The target was an acylphosphatase from Gemmatimonadota.

Target sequence: MESIHIEIRGRVQGVGFRWFVVEKAEELSLAGWVRNTSHGSVEIAAAGQRDALERFEAAMKPGPRGARVEEVRRLAAITPDSLPARFEIVR

Starting nanobody, numbered sequentially along the chain: QVQLAESGGGLVQPGGSLRLSCSASGGRLDFKYVGWYRQAPGKQRELVASIDDDGEPITNYADSVKGRFTISRDNVEKRVYLEMNNLKPEDTAVYYCNARRRGAEYWGQGTQVTVSS

Here is the predicted structure of the unmutated complex.
Amino acid sequence: MESIHIEIRGRVQGVGFRWFVVEKAEELSLAGWVRNTSHGSVEIAAAGQRDALERFEAAMKPGPRGARVEEVRRLAAITPDSLPARFEIVR
Amino acid sequence: QVQLAESGGGLVQPGGSLRLSCSASGGRLDFKYVGWYRQAPGKQRELVASIDDDGEPITNYADSVKGRFTISRDNVEKRVYLEMNNLKPEDTAVYYCNARRRGAEYWGQGTQVTVSS
Repeated sequence: MESIHIEIRGRVQGVGFRWFVVEKAEELSLAGWVRNTSHGSVEIAAAGQRDALERFEAAMKPGPRGARVEEVRRLAAITPDSLPARFEIVR
Repeated sequence: QVQLAESGGGLVQPGGSLRLSCSASGGRLDFKYVGWYRQAPGKQRELVASIDDDGEPITNYADSVKGRFTISRDNVEKRVYLEMNNLKPEDTAVYYCNARRRGAEYWGQGTQVTVSS
């Protein structure tokens, strides 16, 4: 089980991005969470099989309809076991 | 099972106003994300206005409609509105209501807005 921890920057809040993330994570059987940050980005931590995480990250680049993703940044590593088994939106 | 329906479209002169309404029937209506999109002939469907409300609502507007359009929702009547003021010919399009929740996305059938002299 591997993990990713990323921040998505652009016009990404208020466009249904978190719900899109949950949809993709459930399709790919990922554990983790997503949140809106106070500075206008979306932060994601996800854990699962390597190929599922790769497909998940690839889906974040276009994002949902209405979003404009300008940058996807890697953040500090997170231990997979620390992540919620049911993927959730957090604050 | 959930069905979204738009209303309030029509023909209006430049500078005029319209108010679109979106409602849902069937299924559950606990949507945290709602939005209005539009599609003009030959163009892709684009975001017009949206509300993403998880206890702290965040709205977003396309640059072309800021200051002229207002999105709102009525949680008692289960409706989402788009107030459109100072309409321009460029606003001519089919307007679609969109809603998202965990595991699902819904679209309405659309309502035509035509801005012409």

All structures and binding outcomes here were computed, and none was measured experimentally.

The first round made the substitution S50V in the binder's CDR2, and predicted affinity was lower. Ser50 had formed a hydrogen bond with the backbone of the target's Gly14, whereas the valine variant could not be placed on the target with confidence. Valine has no hydroxyl and branches close to the main chain, so it probably suited this polar contact poorly. The starting design remained the baseline.

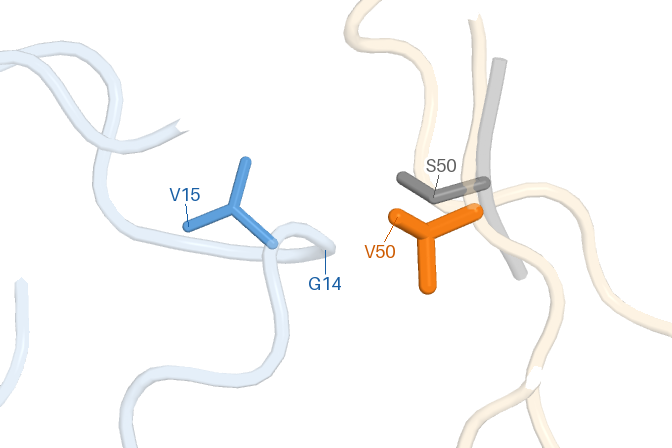
S50V laid onto the earlier design's pose near target Gly14 and Val15, with the old side chain in gray, the new one in orange and target residues in blue. In every panel, a dashed line is a polar contact in that particular model; the description keeps to bonds found in a majority of the models.

The second round combined I58T in CDR2 with A104S in CDR3, and predicted affinity was much higher. Thr58 rested against the target's Gln13 and Gly14, as isoleucine had, and neither residue at binder position 104 made a lasting contact. The differences lay elsewhere. The binder's Asp52 gained hydrogen bonds to the backbone of target Gly14, Val15 and Gly16, while binder Arg100 lost its contacts with target Trp19 and Glu23, and binder Arg102 left target Val22.

The smaller threonine may have let CDR2 settle more closely against the target loop, although this round could not separate the two substitutions. Both entered the baseline.

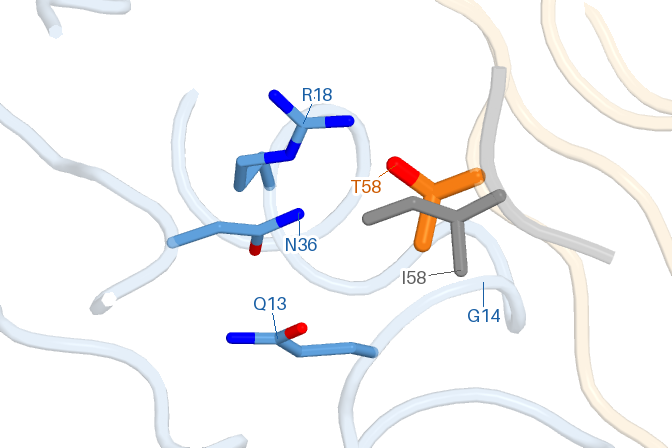
I58T beside target Gln13, Gly14, Arg18 and Asn36.

Next came S50Q with I51V, both in CDR2, and the pair was expected to hurt binding badly. Ser50 had bonded to the target's Gly14 backbone, which Ile51 only grazed, and the variant had no reliable binding mode. Glutamine can form hydrogen bonds but is much longer than serine. Together with S50V, this suggested that position 50 had little spare room, though I51V may have contributed. Neither substitution was kept.

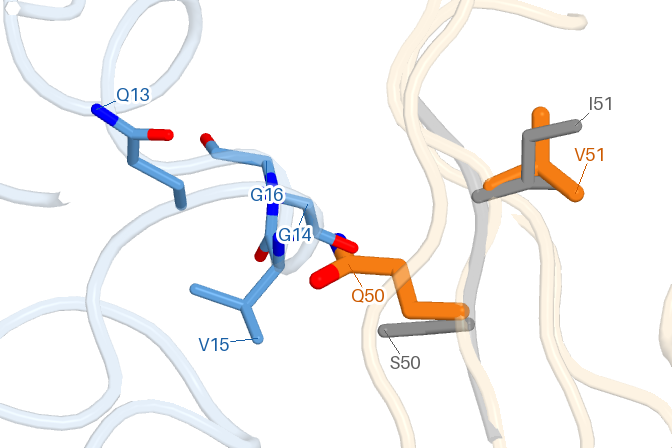
S50Q and I51V laid onto the earlier design's pose, with target Gln13, Gly14, Val15 and Gly16.

With D54A, in the fourth round, predicted affinity was far lower. The binder's Asp54, in CDR2, had lain against target Arg18, Trp19 and Ile89 and formed a salt bridge with Arg18. Alanine cannot pair with a charge, and no dependable complex was modelled. This baseline appeared to rely on the aspartate, which was retained.

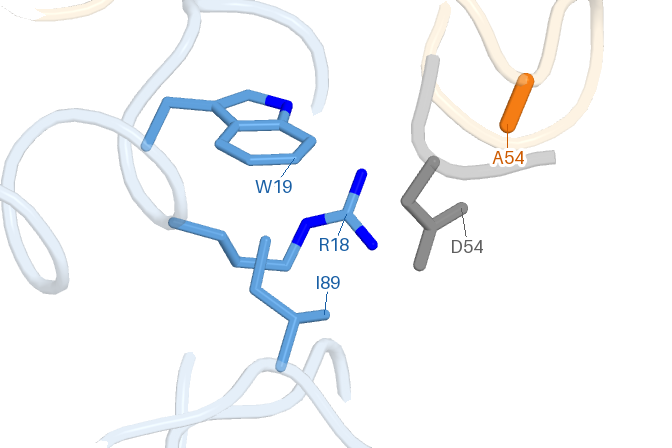
D54A laid onto the earlier design's pose near target Arg18, Trp19 and Ile89.

The fifth round introduced K32R in CDR1, which was expected to help. Lys32 had leaned on the target's Trp19. Arginine kept that contact and added a salt bridge to Glu23, on the same target helix, while binder Glu56 came to rest against target Arg91. With its long reach and flat, charged tip, arginine was plausibly better able to engage the aromatic ring and the acid together. This variant became the baseline.

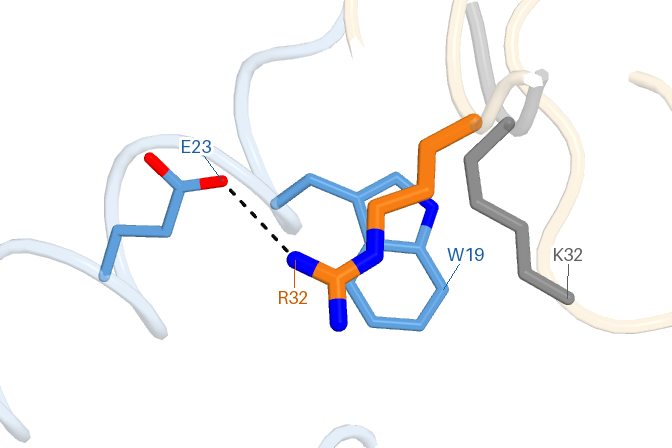
K32R with target Trp19 and Glu23.

R102K, in CDR3, left predicted affinity essentially unchanged. Lysine preserved the salt bridge that Arg102 had made with the target's Glu26 and also lay against target Glu23. Either positive side chain seemed adequate here, and the baseline kept arginine.

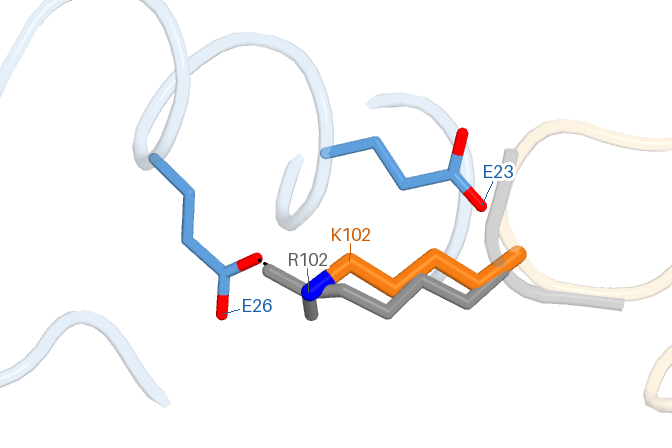
R102K with target Glu23 and Glu26.

The seventh round tried R32S, and predicted affinity was lower. Serine still touched the target's Trp19, but the salt bridge to Glu23 was gone. Trp19 also lost a hydrogen bond with the backbone of binder Asp53 and its contact with binder Asp54. Since neither lysine nor serine had paired with Glu23, that salt bridge was a likely source of arginine's advantage. Arg32 stayed.

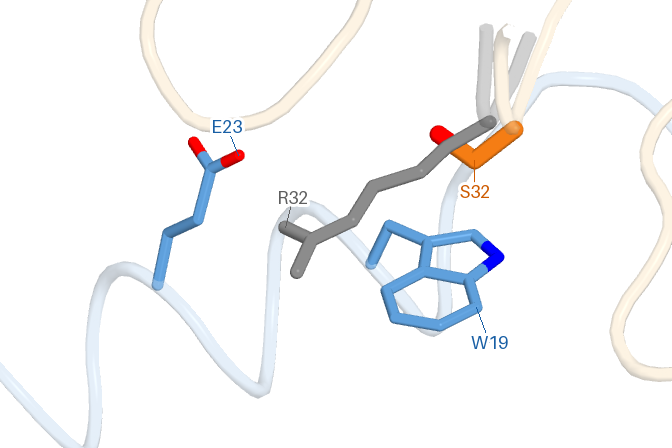
R32S with target Trp19 and Glu23.

Pairing D54E in CDR2 with G103L in CDR3 gave a much lower predicted affinity. In this baseline, Asp54 formed salt bridges with target Arg18 and Arg91, plus a backbone hydrogen bond to Arg91. Glutamate lost these, although it stayed against Arg18, Trp19 and Ile89 and formed a hydrogen bond with Trp19.

Leu103 pressed against target Glu23, which glycine had scarcely reached. Glu23 gained a hydrogen bond from the backbone of binder Arg102 but lost its salt bridge with binder Arg32, and the bond between binder Asp53 and target Trp19 also disappeared. The longer acid may have fitted poorly, or leucine may have crowded Glu23. Both substitutions were discarded.

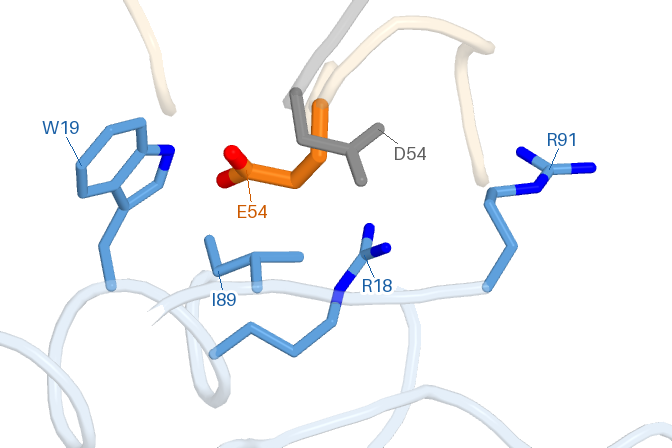
D54E among target Arg18, Trp19, Ile89 and Arg91.

In the ninth round, the CDR3 substitution E105W was expected to hurt considerably. Glu105 had formed a salt bridge with the target's Arg65. Tryptophan instead lay against target Gly16, Trp19 and Phe20 and formed a hydrogen bond with Glu23, and the whole binder shifted.

Binder Tyr33 and Asp52 gained contacts with target Trp19, but binder Arg32 lost its salt bridge to Glu23. In the framework, Tyr37 no longer rested on target Arg65, Leu47 left target Arg11, and Arg45 came close to the like charge of Arg65. The new aromatic contacts apparently could not make up for the lost charge pairs and the displacement, so Glu105 was kept.

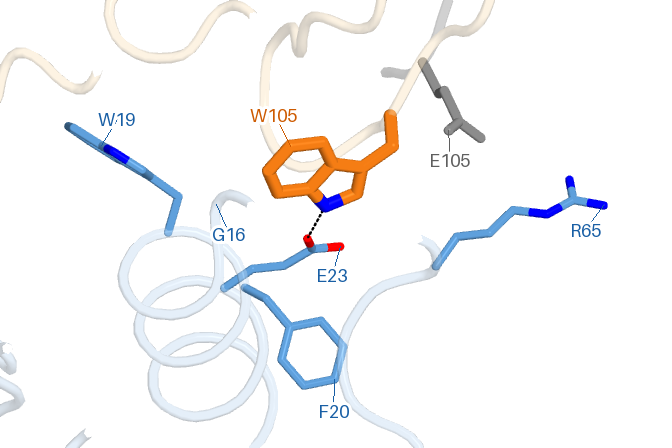
E105W with target Gly16, Trp19, Phe20, Glu23 and Arg65.

Predicted affinity was lower with T58N. Threonine had fitted against the target's Gln13 and Gly14, whereas asparagine only brushed Gly14, Arg18 and Asn36. Binder Arg100 was no longer close to the like charge of target Arg65, but any relief was evidently insufficient. The compact, branched shape of threonine seemed to matter more than polarity alone, and the baseline was unchanged.

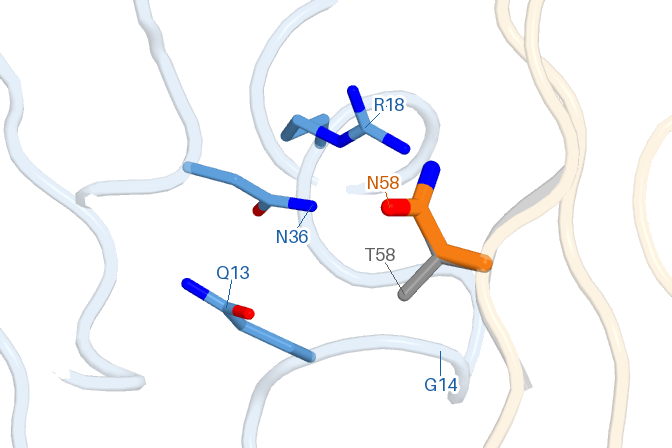
T58N near target Gln13, Gly14, Arg18 and Asn36.

The eleventh round repeated D54A, and this time predicted affinity was higher. Alanine kept contact with the target's Trp19 and Ile89 while giving up all of the aspartate's interactions with Arg18 and Arg91. Those contacts alone did not explain the gain.

The only sequence difference from the fourth round was arginine in place of lysine at binder position 32. Its salt bridge to target Glu23 may have steadied the complex enough to make Asp54 dispensable. A substitution therefore had to be judged in the sequence that carried it. Ala54 joined the baseline.

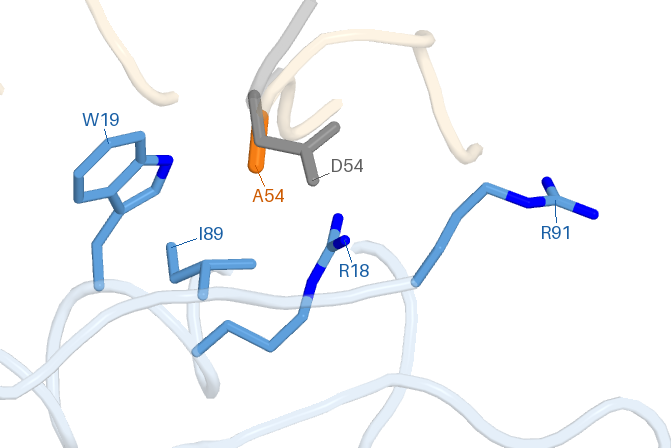
D54A among target Arg18, Trp19, Ile89 and Arg91.

T59R, in CDR2, was expected to hurt. Both threonine and arginine made only glancing contact with the target's Gln13 and Gly14, so the contacts offered no clear reason for the decline. Thr59 was retained.

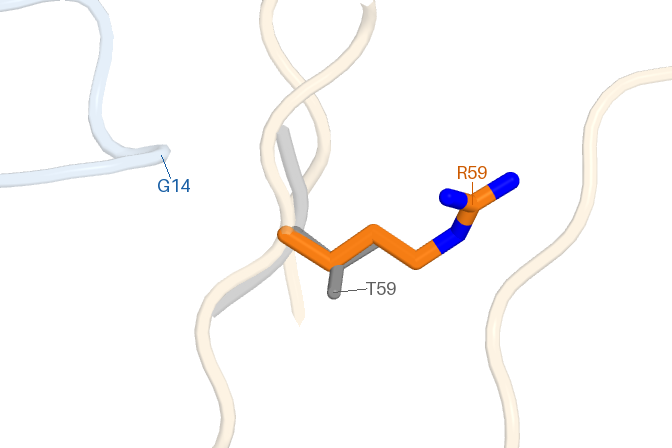
T59R near target Gly14.

The thirteenth round made the reversion T58I, and predicted affinity was far lower. Thr58 had sat against the target's Gln13 and Gly14, and with isoleucine the binding mode became uncertain. Isoleucine had been accommodated in the starting design, so its bulk was perhaps harder to tolerate in the altered interface. Because Ser104 was still present, this comparison isolated the value of threonine, at least in this baseline. Thr58 stayed.

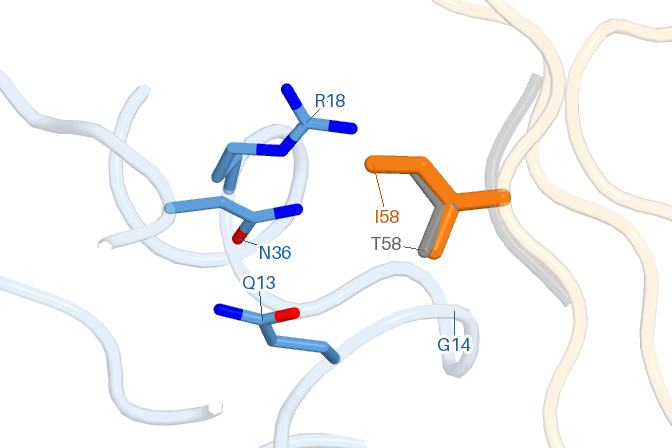
T58I laid onto the earlier design's pose near target Gln13, Gly14, Arg18 and Asn36.

E105I was expected to hurt binding severely. It removed the acid that had paired with the target's Arg65, and no trustworthy complex emerged. Two differently shaped hydrophobic residues had now fared poorly at binder position 105, which pointed to the negative charge as the useful feature. The baseline kept glutamate.

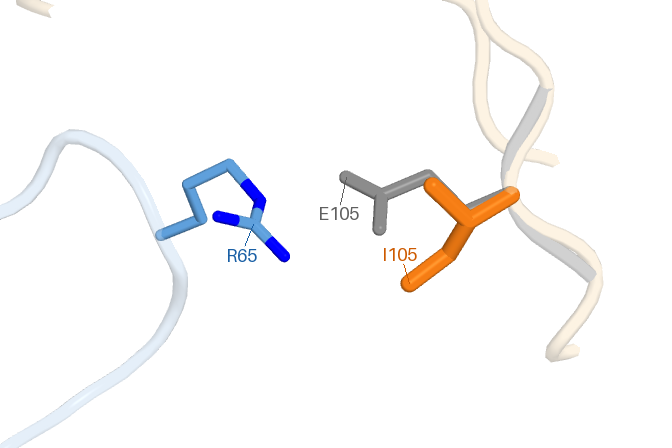
E105I laid onto the earlier design's pose beside target Arg65.

For D52G, in CDR2, predicted affinity was much lower. Asp52 had nestled against the target loop, forming hydrogen bonds with the backbone of Gly14, Val15 and Gly16 and a salt bridge with Arg18. A carboxylate is well suited to a run of backbone amides beside a positive charge. Glycine offered no such group, and the variant could not be positioned reliably. It was not carried forward.

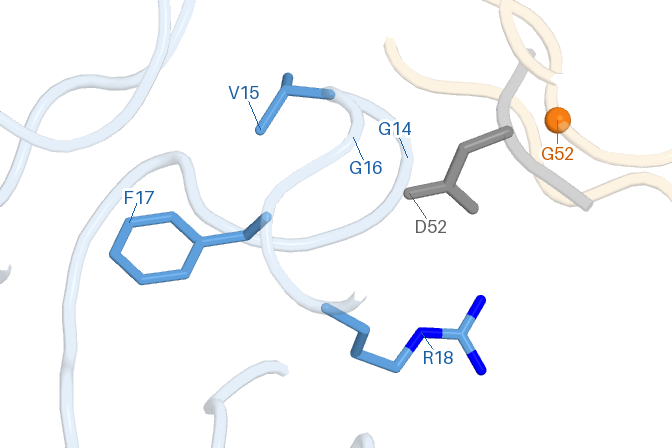
D52G laid onto the earlier design's pose, with target Gly14, Val15, Gly16, Phe17 and Arg18.

The sixteenth round combined D52N with A54H, and predicted affinity was again far lower, with no convincing complex. Asparagine resembles the binder's Asp52 in size but lacks the charge that had paired with target Arg18. Histidine added bulk where Ala54 had met target Trp19 and Ile89. The loss of charge was consistent with the D52G result, but either substitution could have been responsible, and neither was kept.

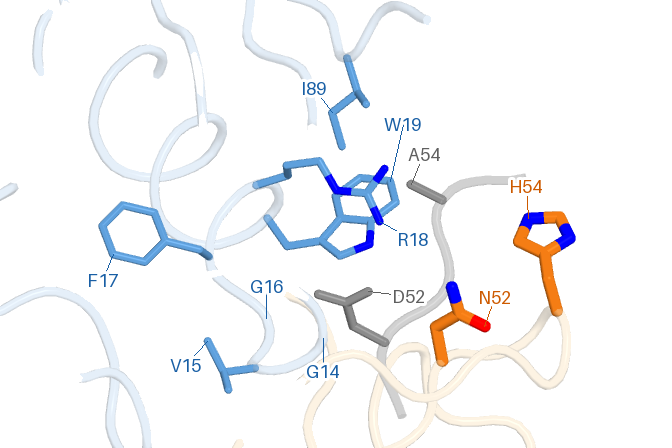
D52N and A54H laid onto the earlier design's pose, with target Gly14 through Trp19 and Ile89.

The best design was the one from the eleventh round, carrying K32R, D54A, I58T and A104S. Its predicted affinity was much higher than that of the starting nanobody, and its interface was modelled with confidence.

Final sequence: QVQLAESGGGLVQPGGSLRLSCSASGGRLDFRYVGWYRQAPGKQRELVASIDDAGEPTTNYADSVKGRFTISRDNVEKRVYLEMNNLKPEDTAVYYCNARRRGSEYWGQGTQVTVSS

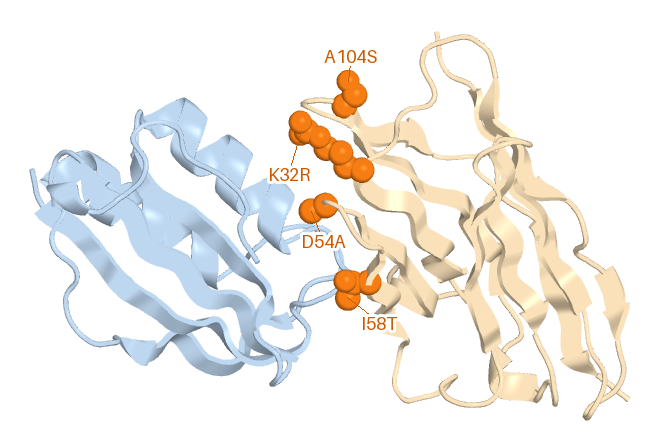
The whole final complex, with the target in pale blue, the binder in pale orange and side chains that differ from the start as orange spheres.

Against this target, the predictions favored short, polar side chains along the loop from Gln13 to Gly16. In the binder, these were Asp52 for the loop backbone and nearby Arg18, Ser50 for the Gly14 backbone, and Thr58 for a close fit against Gln13 and Gly14.

Around that loop, they favored complementary charges: arginine at binder position 32 for target Trp19 and Glu23, arginine or lysine at 102 for target Glu26, and glutamate at 105 for target Arg65. Alanine was preferred at binder position 54, against target Trp19 and Ile89, but only with Arg32 present. The binder's Tyr37, Arg100 and Trp107 also met target Arg65, and its Leu47 and Asn60 met target Arg11, though none of these was varied.

The predictions argued against removing the acid at binder position 52, placing hydrophobic residues at 105, replacing Ser50 or Thr58 with larger side chains, and putting arginine at 59. Larger residues at 54 appeared only in unfavorable pairs of substitutions, so the case against them was less certain.